Student: What is the target?

Tutor: An N-acetyltransferase domain-containing protein from Actinomycetes. The site spans a helical stretch, neighboring strands and loops.

Student: The target sequence is MGHAEALERFERANREFFARHVSDRGDEYFEQFEHGLAALAEENRSARSLFFVAVDSGGEVVARVNVYDIDQPERTELGFRVAEHAEGKGVTTRAVQAALQVAGTRGVGTVAARASTANVASQRVLEKCGFVGTGQAERPAGSSKDFVGYRKDL

The starting nanobody, numbered sequentially, is QVQLQESGGGLVQAGGSLRLSCTVSGRIRSRSAIGWFRQAAGKGREFVAAMIRYEGIAYHTDSVKGRFTISKDSAKNTMYLQMNSLKPEDTAVYYCAHSDYDDYGDGEDDYDNWGQGTQVTVSS

Predicted complex (target, then binder):
Amino acid sequence: MGHAEALERFERANREFFARHVSDRGDEYFEQFEHGLAALAEENRSARSLFFVAVDSGGEVVARVNVYDIDQPERTELGFRVAEHAEGKGVTTRAVQAALQVAGTRGVGTVAARASTANVASQRVLEKCGFVGTGQAERPAGSSKDFVGYRKDL
Amino acid sequence: QVQLQESGGGLVQAGGSLRLSCTVSGRIRSRSAIGWFRQAAGKGREFVAAMIRYEGIAYHTDSVKGRFTISKDSAKNTMYLQMNSLKPEDTAVYYCAHSDYDDYGDGEDDYDNWGQGTQVTVSS
Repeated sequence: MGHAEALERFERANREFFARHVSDRGDEYFEQFEHGLAALAEENRSARSLFFVAVDSGGEVVARVNVYDIDQPERTELGFRVAEHAEGKGVTTRAVQAALQVAGTRGVGTVAARASTANVASQRVLEKCGFVGTGQAERPAGSSKDFVGYRKDL
Repeated sequence: QVQLQESGGGLVQAGGSLRLSCTVSGRIRSRSAIGWFRQAAGKGREFVAAMIRYEGIAYHTDSVKGRFTISKDSAKNTMYLQMNSLKPEDTAVYYCAHSDYDDYGDGEDDYDNWGQGTQVTVSS
């Protein structure tokens, strides 16, 4: 991970913003940040997942896009998050499109995604990138975290 | 269909150690969490620890921090709870649970699938 310090700054600077739609990852995440990055690096090296960052001209991370389980055709899933200051500027859409392109060249045929029912911005990004809603909740009824499922064939 | 099975429970003296295993049958996403809960006799299930699988980030409830360690075998669908410095109040049935999202929670309602439990008894 050539951008480890910039990535930690990104996650710290946007911690409260991300917590608006998903649970805060907590102090434990930051205490273990280097360990977590090493695990992600191993995922990349073993070709089990693809992890991308989008950076600005100053080298600061503005978005993360992850494609998990690329070696398991029915389980490949995309996730993303964008810095608050970069929201609404097309950064996330372009980053997701680029990640999908790379996944396609690696032989991935179908990608799933999930977005909180309350996170309209993420839902719009997925729709702009050609994902189609599956119409099914991804968690049990009564869960405090309701999600909408999406799917795209590449 | 995800199925979970705990093993490794038993009787141990206070101050001792025990390692629990949670074996997952079926395919689970990397974007998921595995948690441990415990239930003492006559009590509700309480959160012990959880790990987000793809990053290996571990979370522990305060009463077990420094004593219990959650870990995974990266080559297998198996998660472990290493329990050191055990106390009589750790006596409980221990359950592993799976959430199909990388957002861990400390409530029962945050987890989708549960094992049948394994008894841990810590004698004085």

Tutor: All structures and binding effects here are computed, not measured.

Student: I can only afford improvements. Do leucine in place of binder Tyr54 and tryptophan in place of Tyr101 qualify?

Tutor: Tyr54 touches target Arg25, Leu40 and Tyr68; Tyr101, target Arg114 and Phe147. They qualify: predicted binding rises, making this the parent. Leucine trades Arg25 for target Glu43, and tryptophan adds target Pro140. Nonpolar packing may explain it.

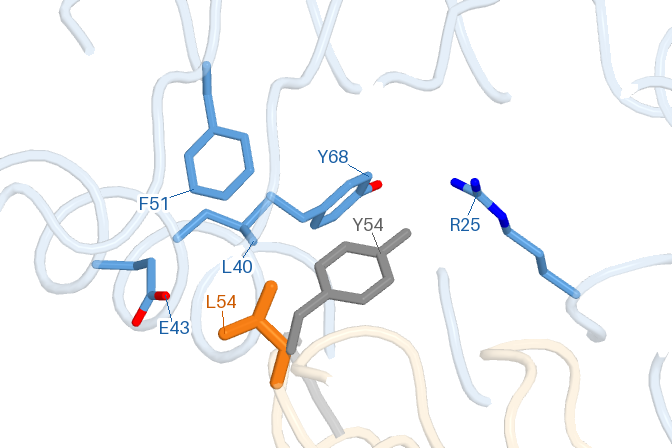
Leucine replacing Tyr54 near target Leu40 and Tyr68, with the old side chain gray, the new orange and the target blue. Each close-up shows one of several predicted models, with close polar atoms joined by dashes; the text follows the consensus of the predictions, so the two can differ.

Student: Do tyrosine in place of binder Arg31 and lysine in place of Glu55 do anything?

Tutor: Arg31 pairs with target Glu77; Glu55 touches target Gly36 and Leu40. Predicted binding weakens sharply, so the parent stays. No reliable pose emerges; either charge change could be responsible.

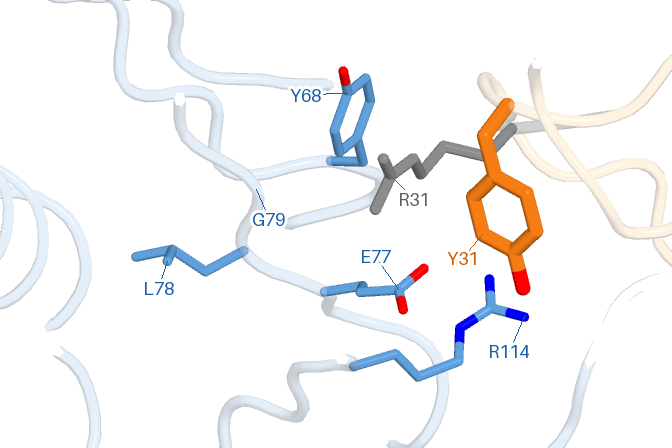
Tyrosine replacing Arg31, overlaid on the parent's pose near target Tyr68 and Glu77.

Student: Is binding better or worse with histidine in place of binder Arg29 and leucine in place of Gly56?

Tutor: Arg29 pairs with target Glu77; Gly56's backbone hydrogen-bonds to target His35. Much worse, most likely. The pose shifts, leucine meets target Ala39, and histidine only grazes Glu77, suggesting the lost salt bridge matters.

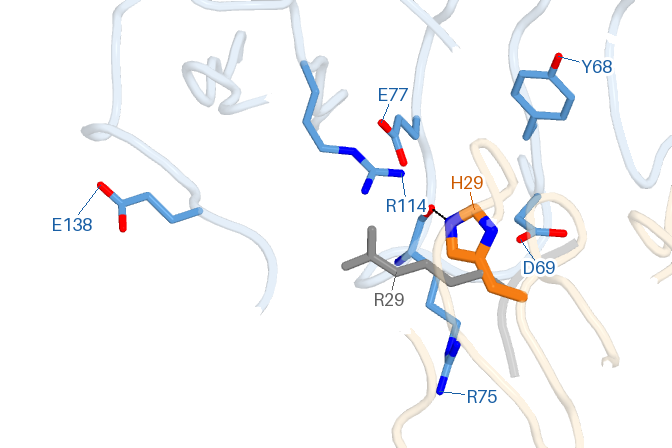
Histidine replacing Arg29 near target Arg75 and Glu77.

Student: Are lysine in place of binder Ser30 and alanine in place of Asp103 worth buying?

Tutor: Ser30 hydrogen-bonds to target Asp69, Asp103 to target Ser23. No, predicted binding is flat, and the parent stays. Lysine pairs with target Glu43 and Asp69 but approaches positive Arg48, while alanine hardly reaches Ser23. Gains and losses may cancel.

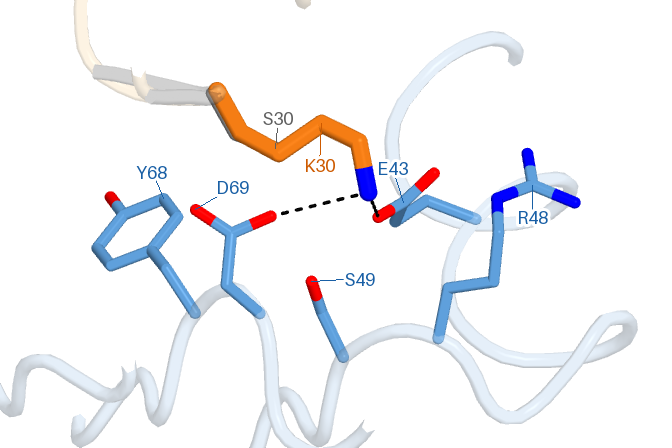
Lysine replacing Ser30 near target Glu43, Arg48 and Asp69.

Student: Do leucine in place of binder Ser99 and valine in place of Asp103 matter?

Tutor: Ser99 has no stable contact; Asp103 bonds to target Ser23. Yes, modelled binding strengthens, and both carry forward. Valine rests against Ser23, while leucine finds no steady partner. Binder Ile52, Glu55 and Asp102 now engage target Arg25, so the benefit may be indirect.

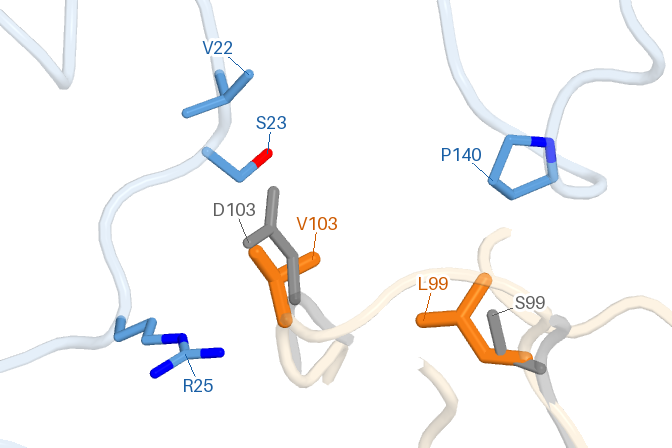
Valine replacing Asp103 and leucine replacing Ser99, with target Ser23, Arg25 and Pro140.

Student: Which way does binding go with glutamate in place of binder Arg27 and phenylalanine in place of Arg31?

Tutor: Arg27 lies against target Arg75; Arg31 touches target Tyr68 and pairs with Glu77. Down, most likely. Glutamate touches Arg75 without forming a salt bridge. Phenylalanine keeps Tyr68 but cannot pair with Glu77, a plausible cost.

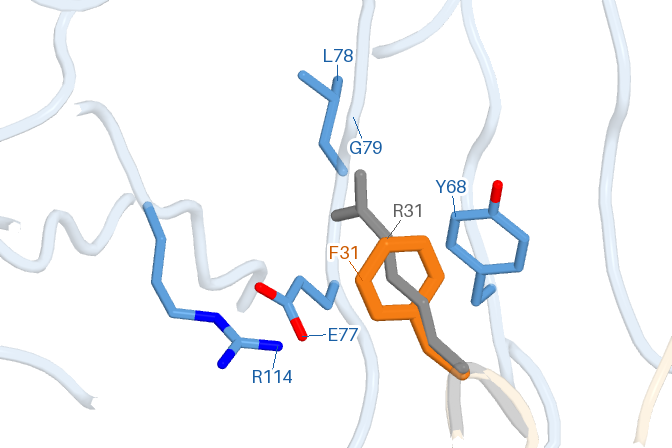
Phenylalanine replacing Arg31 near target Tyr68 and Glu77.

Student: Do tyrosines in place of binder Arg31 and Asp102 earn their cost?

Tutor: Those form salt bridges with target Glu77 and Arg25, respectively. No, predicted binding plunges. The rings meet target Tyr68 and Val22, apparently poor compensation for the lost charge pairs.

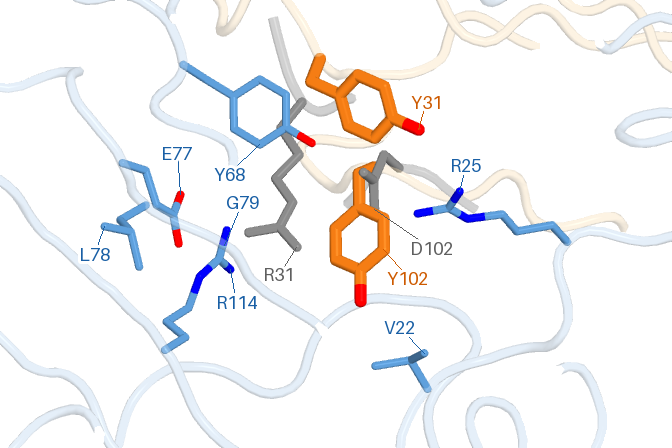
Tyrosines replacing Arg31 and Asp102 near target Val22, Arg25, Tyr68 and Glu77.

Student: Any effect from lysine in place of binder Ser30 and phenylalanine in place of Leu99?

Tutor: Ser30 bonds to target Asp69; Leu99 lacks a steady partner. Yes, predicted binding weakens. Lysine again pairs with target Glu43 and Asp69, and phenylalanine reaches target Pro140, but several contacts with target Arg25 disappear, perhaps outweighing those gains.

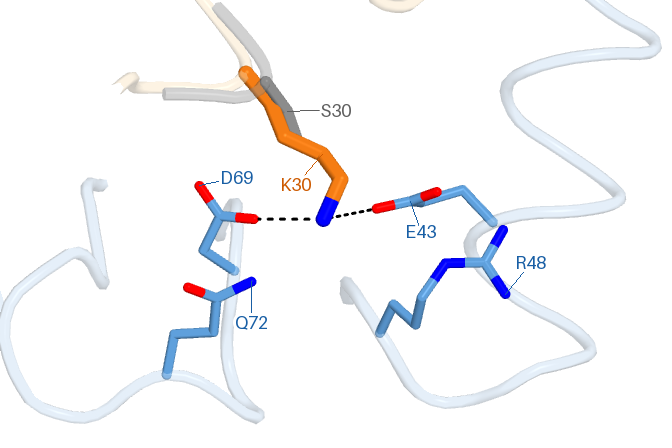
Lysine replacing Ser30 beside target Glu43 and Asp69.

Student: Better or worse with threonine in place of binder Ala58 and tyrosine in place of Trp101?

Tutor: Ala58's backbone bonds to target Gln32; Trp101 touches target Arg114, Pro140 and Phe147. Better, most likely, and this becomes the parent. Threonine adds a side-chain hydrogen bond to Gln32; tyrosine keeps tryptophan's partners and adds target Val22. Either could help.

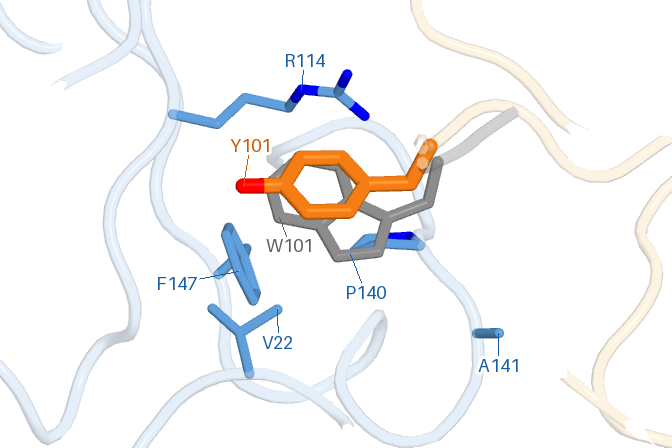
Tyrosine replacing Trp101 among target Val22, Arg114, Pro140 and Phe147.

Student: Should my budget cover serine in place of binder Arg31 and asparagine in place of Asp102?

Tutor: Those pair with target Glu77 and Arg25. No, predicted binding falls. Both replacements contact target Tyr68, but neither is charged. Since even small polar residues fall short, charge probably matters.

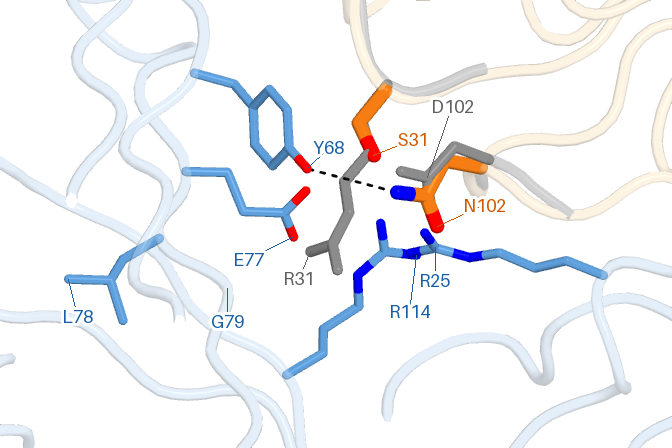
Serine replacing Arg31 and asparagine replacing Asp102, with target Arg25, Tyr68 and Glu77.

Student: Do leucine in place of binder Asp102 and tyrosine in place of Val103 shift binding?

Tutor: Asp102 holds target Arg25; Val103 touches target Ser23. Yes, it is predicted to weaken. Leucine meets target Val22 and the Pro140 loop, and tyrosine meets target Arg25 and Tyr29. Packing again seems not to replace the salt bridge.

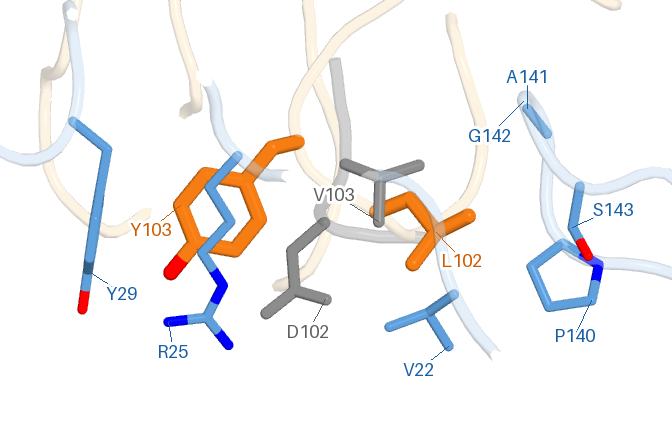
Leucine replacing Asp102 and tyrosine replacing Val103, near target Val22, Arg25 and Pro140.

Student: Better or worse with methionine in place of binder Arg29 and arginine in place of Gly56?

Tutor: Arg29 pairs with target Glu77 and Glu138; Gly56 grazes target Gln32 and His35. Worse, most likely. Arginine leans on His35, and methionine touches Glu77 but offers those acids no countercharge, possibly the cause.

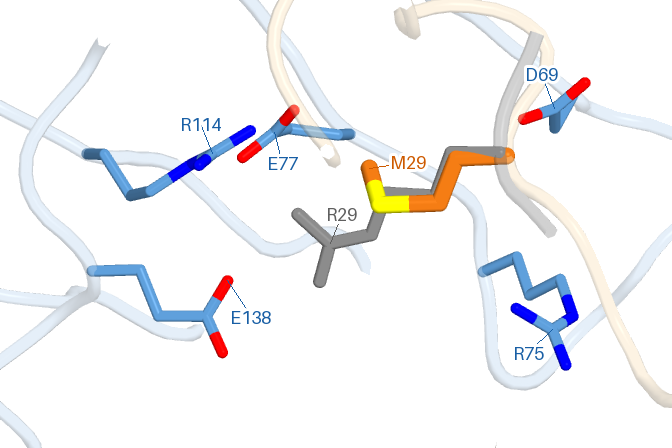
Methionine replacing Arg29 near target Glu77 and Glu138.

Student: Do glycine in place of binder Tyr59 and methionine in place of Tyr104 count as an improvement?

Tutor: Tyr59 touches target Arg25 and Glu28 and hydrogen-bonds to Arg25's backbone; Tyr104 only brushes that loop. No, predicted binding drops steeply. Methionine reaches Glu28, but glycine supplies neither ring nor hydroxyl, probably leaving Arg25 poorly held.

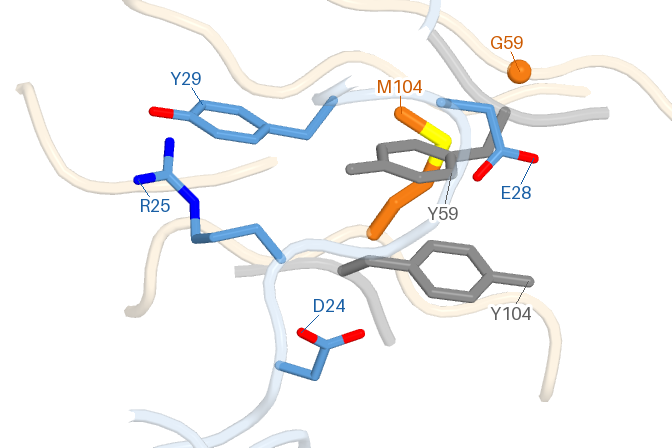
Glycine replacing Tyr59 and methionine replacing Tyr104, near target Arg25 and Glu28.

Student: Do arginine in place of binder Ile57 and tyrosine in place of Asp112 make a difference?

Tutor: Ile57 sits against target Tyr29 and Gln32; Asp112 has no lasting contact. Yes, modelled binding is far weaker. Arginine keeps those partners and adds target Gly36; tyrosine touches target Glu138. A charge may suit that helix face poorly, and contacts with target Arg25 and Phe147 also slip.

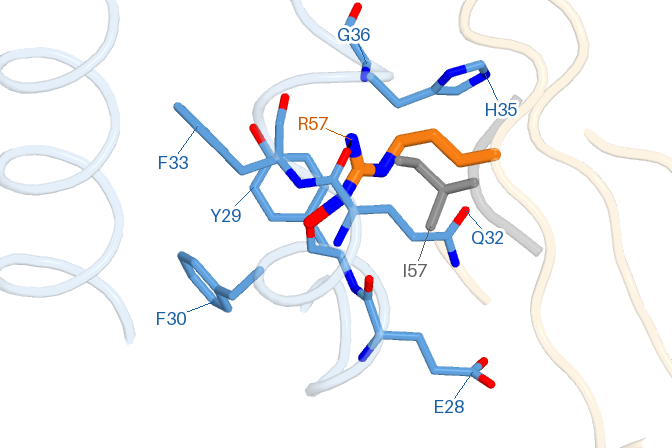
Arginine replacing Ile57 near target Tyr29, Gln32 and Gly36.

Student: Which direction with tyrosine in place of binder Ser30 and serine in place of Asp112?

Tutor: Ser30 bonds to target Asp69 through backbone and side chain; Asp112 remains unpartnered. Worse, most likely. Tyrosine touches target Arg48 but loses the side-chain bond, a possible cost. The new serine finds no steady partner.

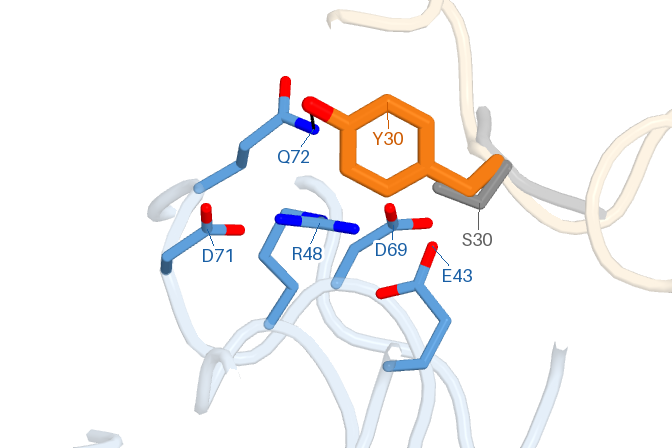
Tyrosine replacing Ser30 near target Arg48 and Asp69.

Student: Are arginines in place of binder Gly56 and Leu99 worth funding?

Tutor: Gly56 skims target Gln32 and His35; Leu99 now touches target Ala141. No, predicted binding declines. The arginines hydrogen-bond to His35 and Ala141, but binder Ile52 and Glu55 release target Arg25, which may cost more.

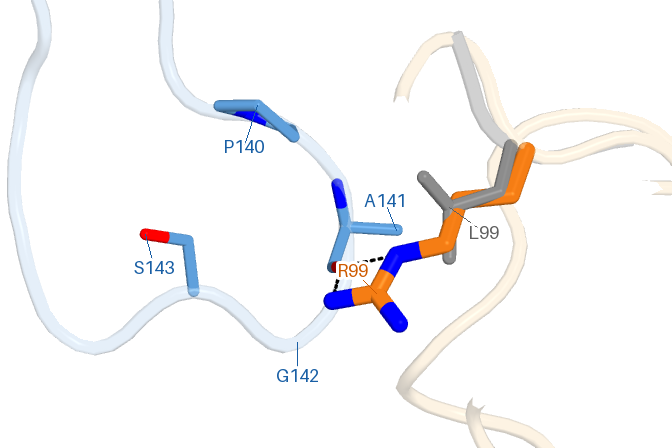
Arginine replacing Leu99 near target Pro140 and Ala141.

Student: Do valine in place of binder Leu54 and phenylalanine in place of Tyr59 alter anything?

Tutor: Leu54 touches target Leu40, Glu43 and Tyr68; Tyr59 holds target Arg25 and Glu28. Yes, predicted binding weakens. Shorter valine misses Leu40, and phenylalanine, lacking the hydroxyl, loses Arg25. Either could explain it.

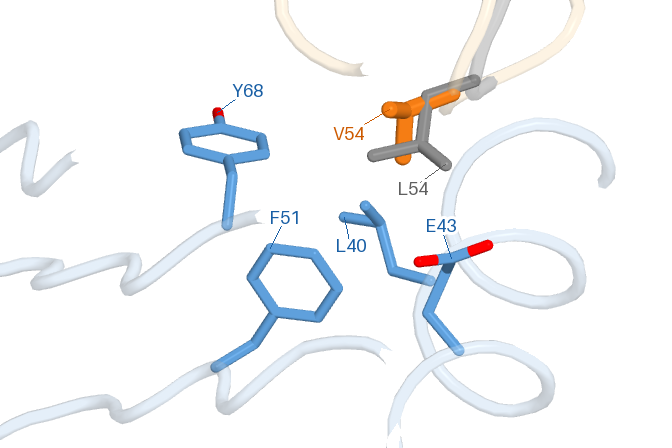
Valine replacing Leu54 near target Leu40, Glu43 and Tyr68.

Student: Which design is best overall?

Tutor: The parent from round nine, predicted to bind far better than the start, with a confidently modelled interface. It carries Leu54, Thr58, Leu99 and Val103: QVQLQESGGGLVQAGGSLRLSCTVSGRIRSRSAIGWFRQAAGKGREFVAAMIRLEGITYHTDSVKGRFTISKDSAKNTMYLQMNSLKPEDTAVYYCAHLDYDVYGDGEDDYDNWGQGTQVTVSS

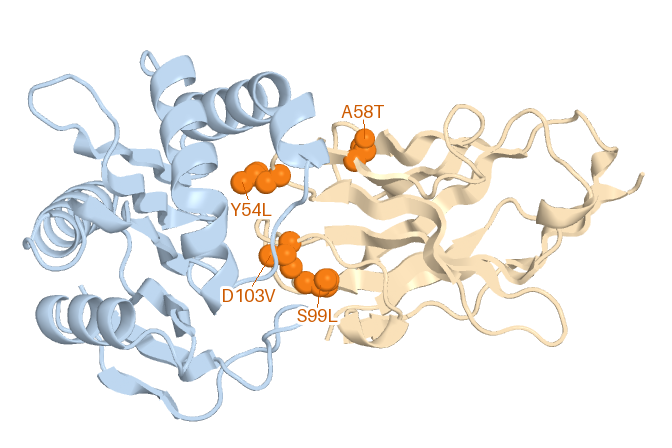
The final complex, target pale blue and binder pale orange, with side chains differing from the start as orange spheres.

Student: What does this target want?

Tutor: Changes came in pairs, so individual credit is uncertain. The predictions favor positive binder Arg29 and Arg31 facing target Glu77, and binder Ile52, Glu55, Tyr59 and Asp102 surrounding target Arg25 with packing, negative charge and a hydroxyl.

They also favor nonpolar binder Leu54 and Ile57 against the helical stretch, an aromatic at 101 by target Phe147, and modest hydrophobic residues at 99 and 103. Small hydroxyl side chains at binder 30 and 58 suit target Asp69 and Gln32.

Avoid neutralizing the charge pairs, enlarging binder Gly56, putting arginine at 57 or 99, or gaining contacts at the expense of target Arg25.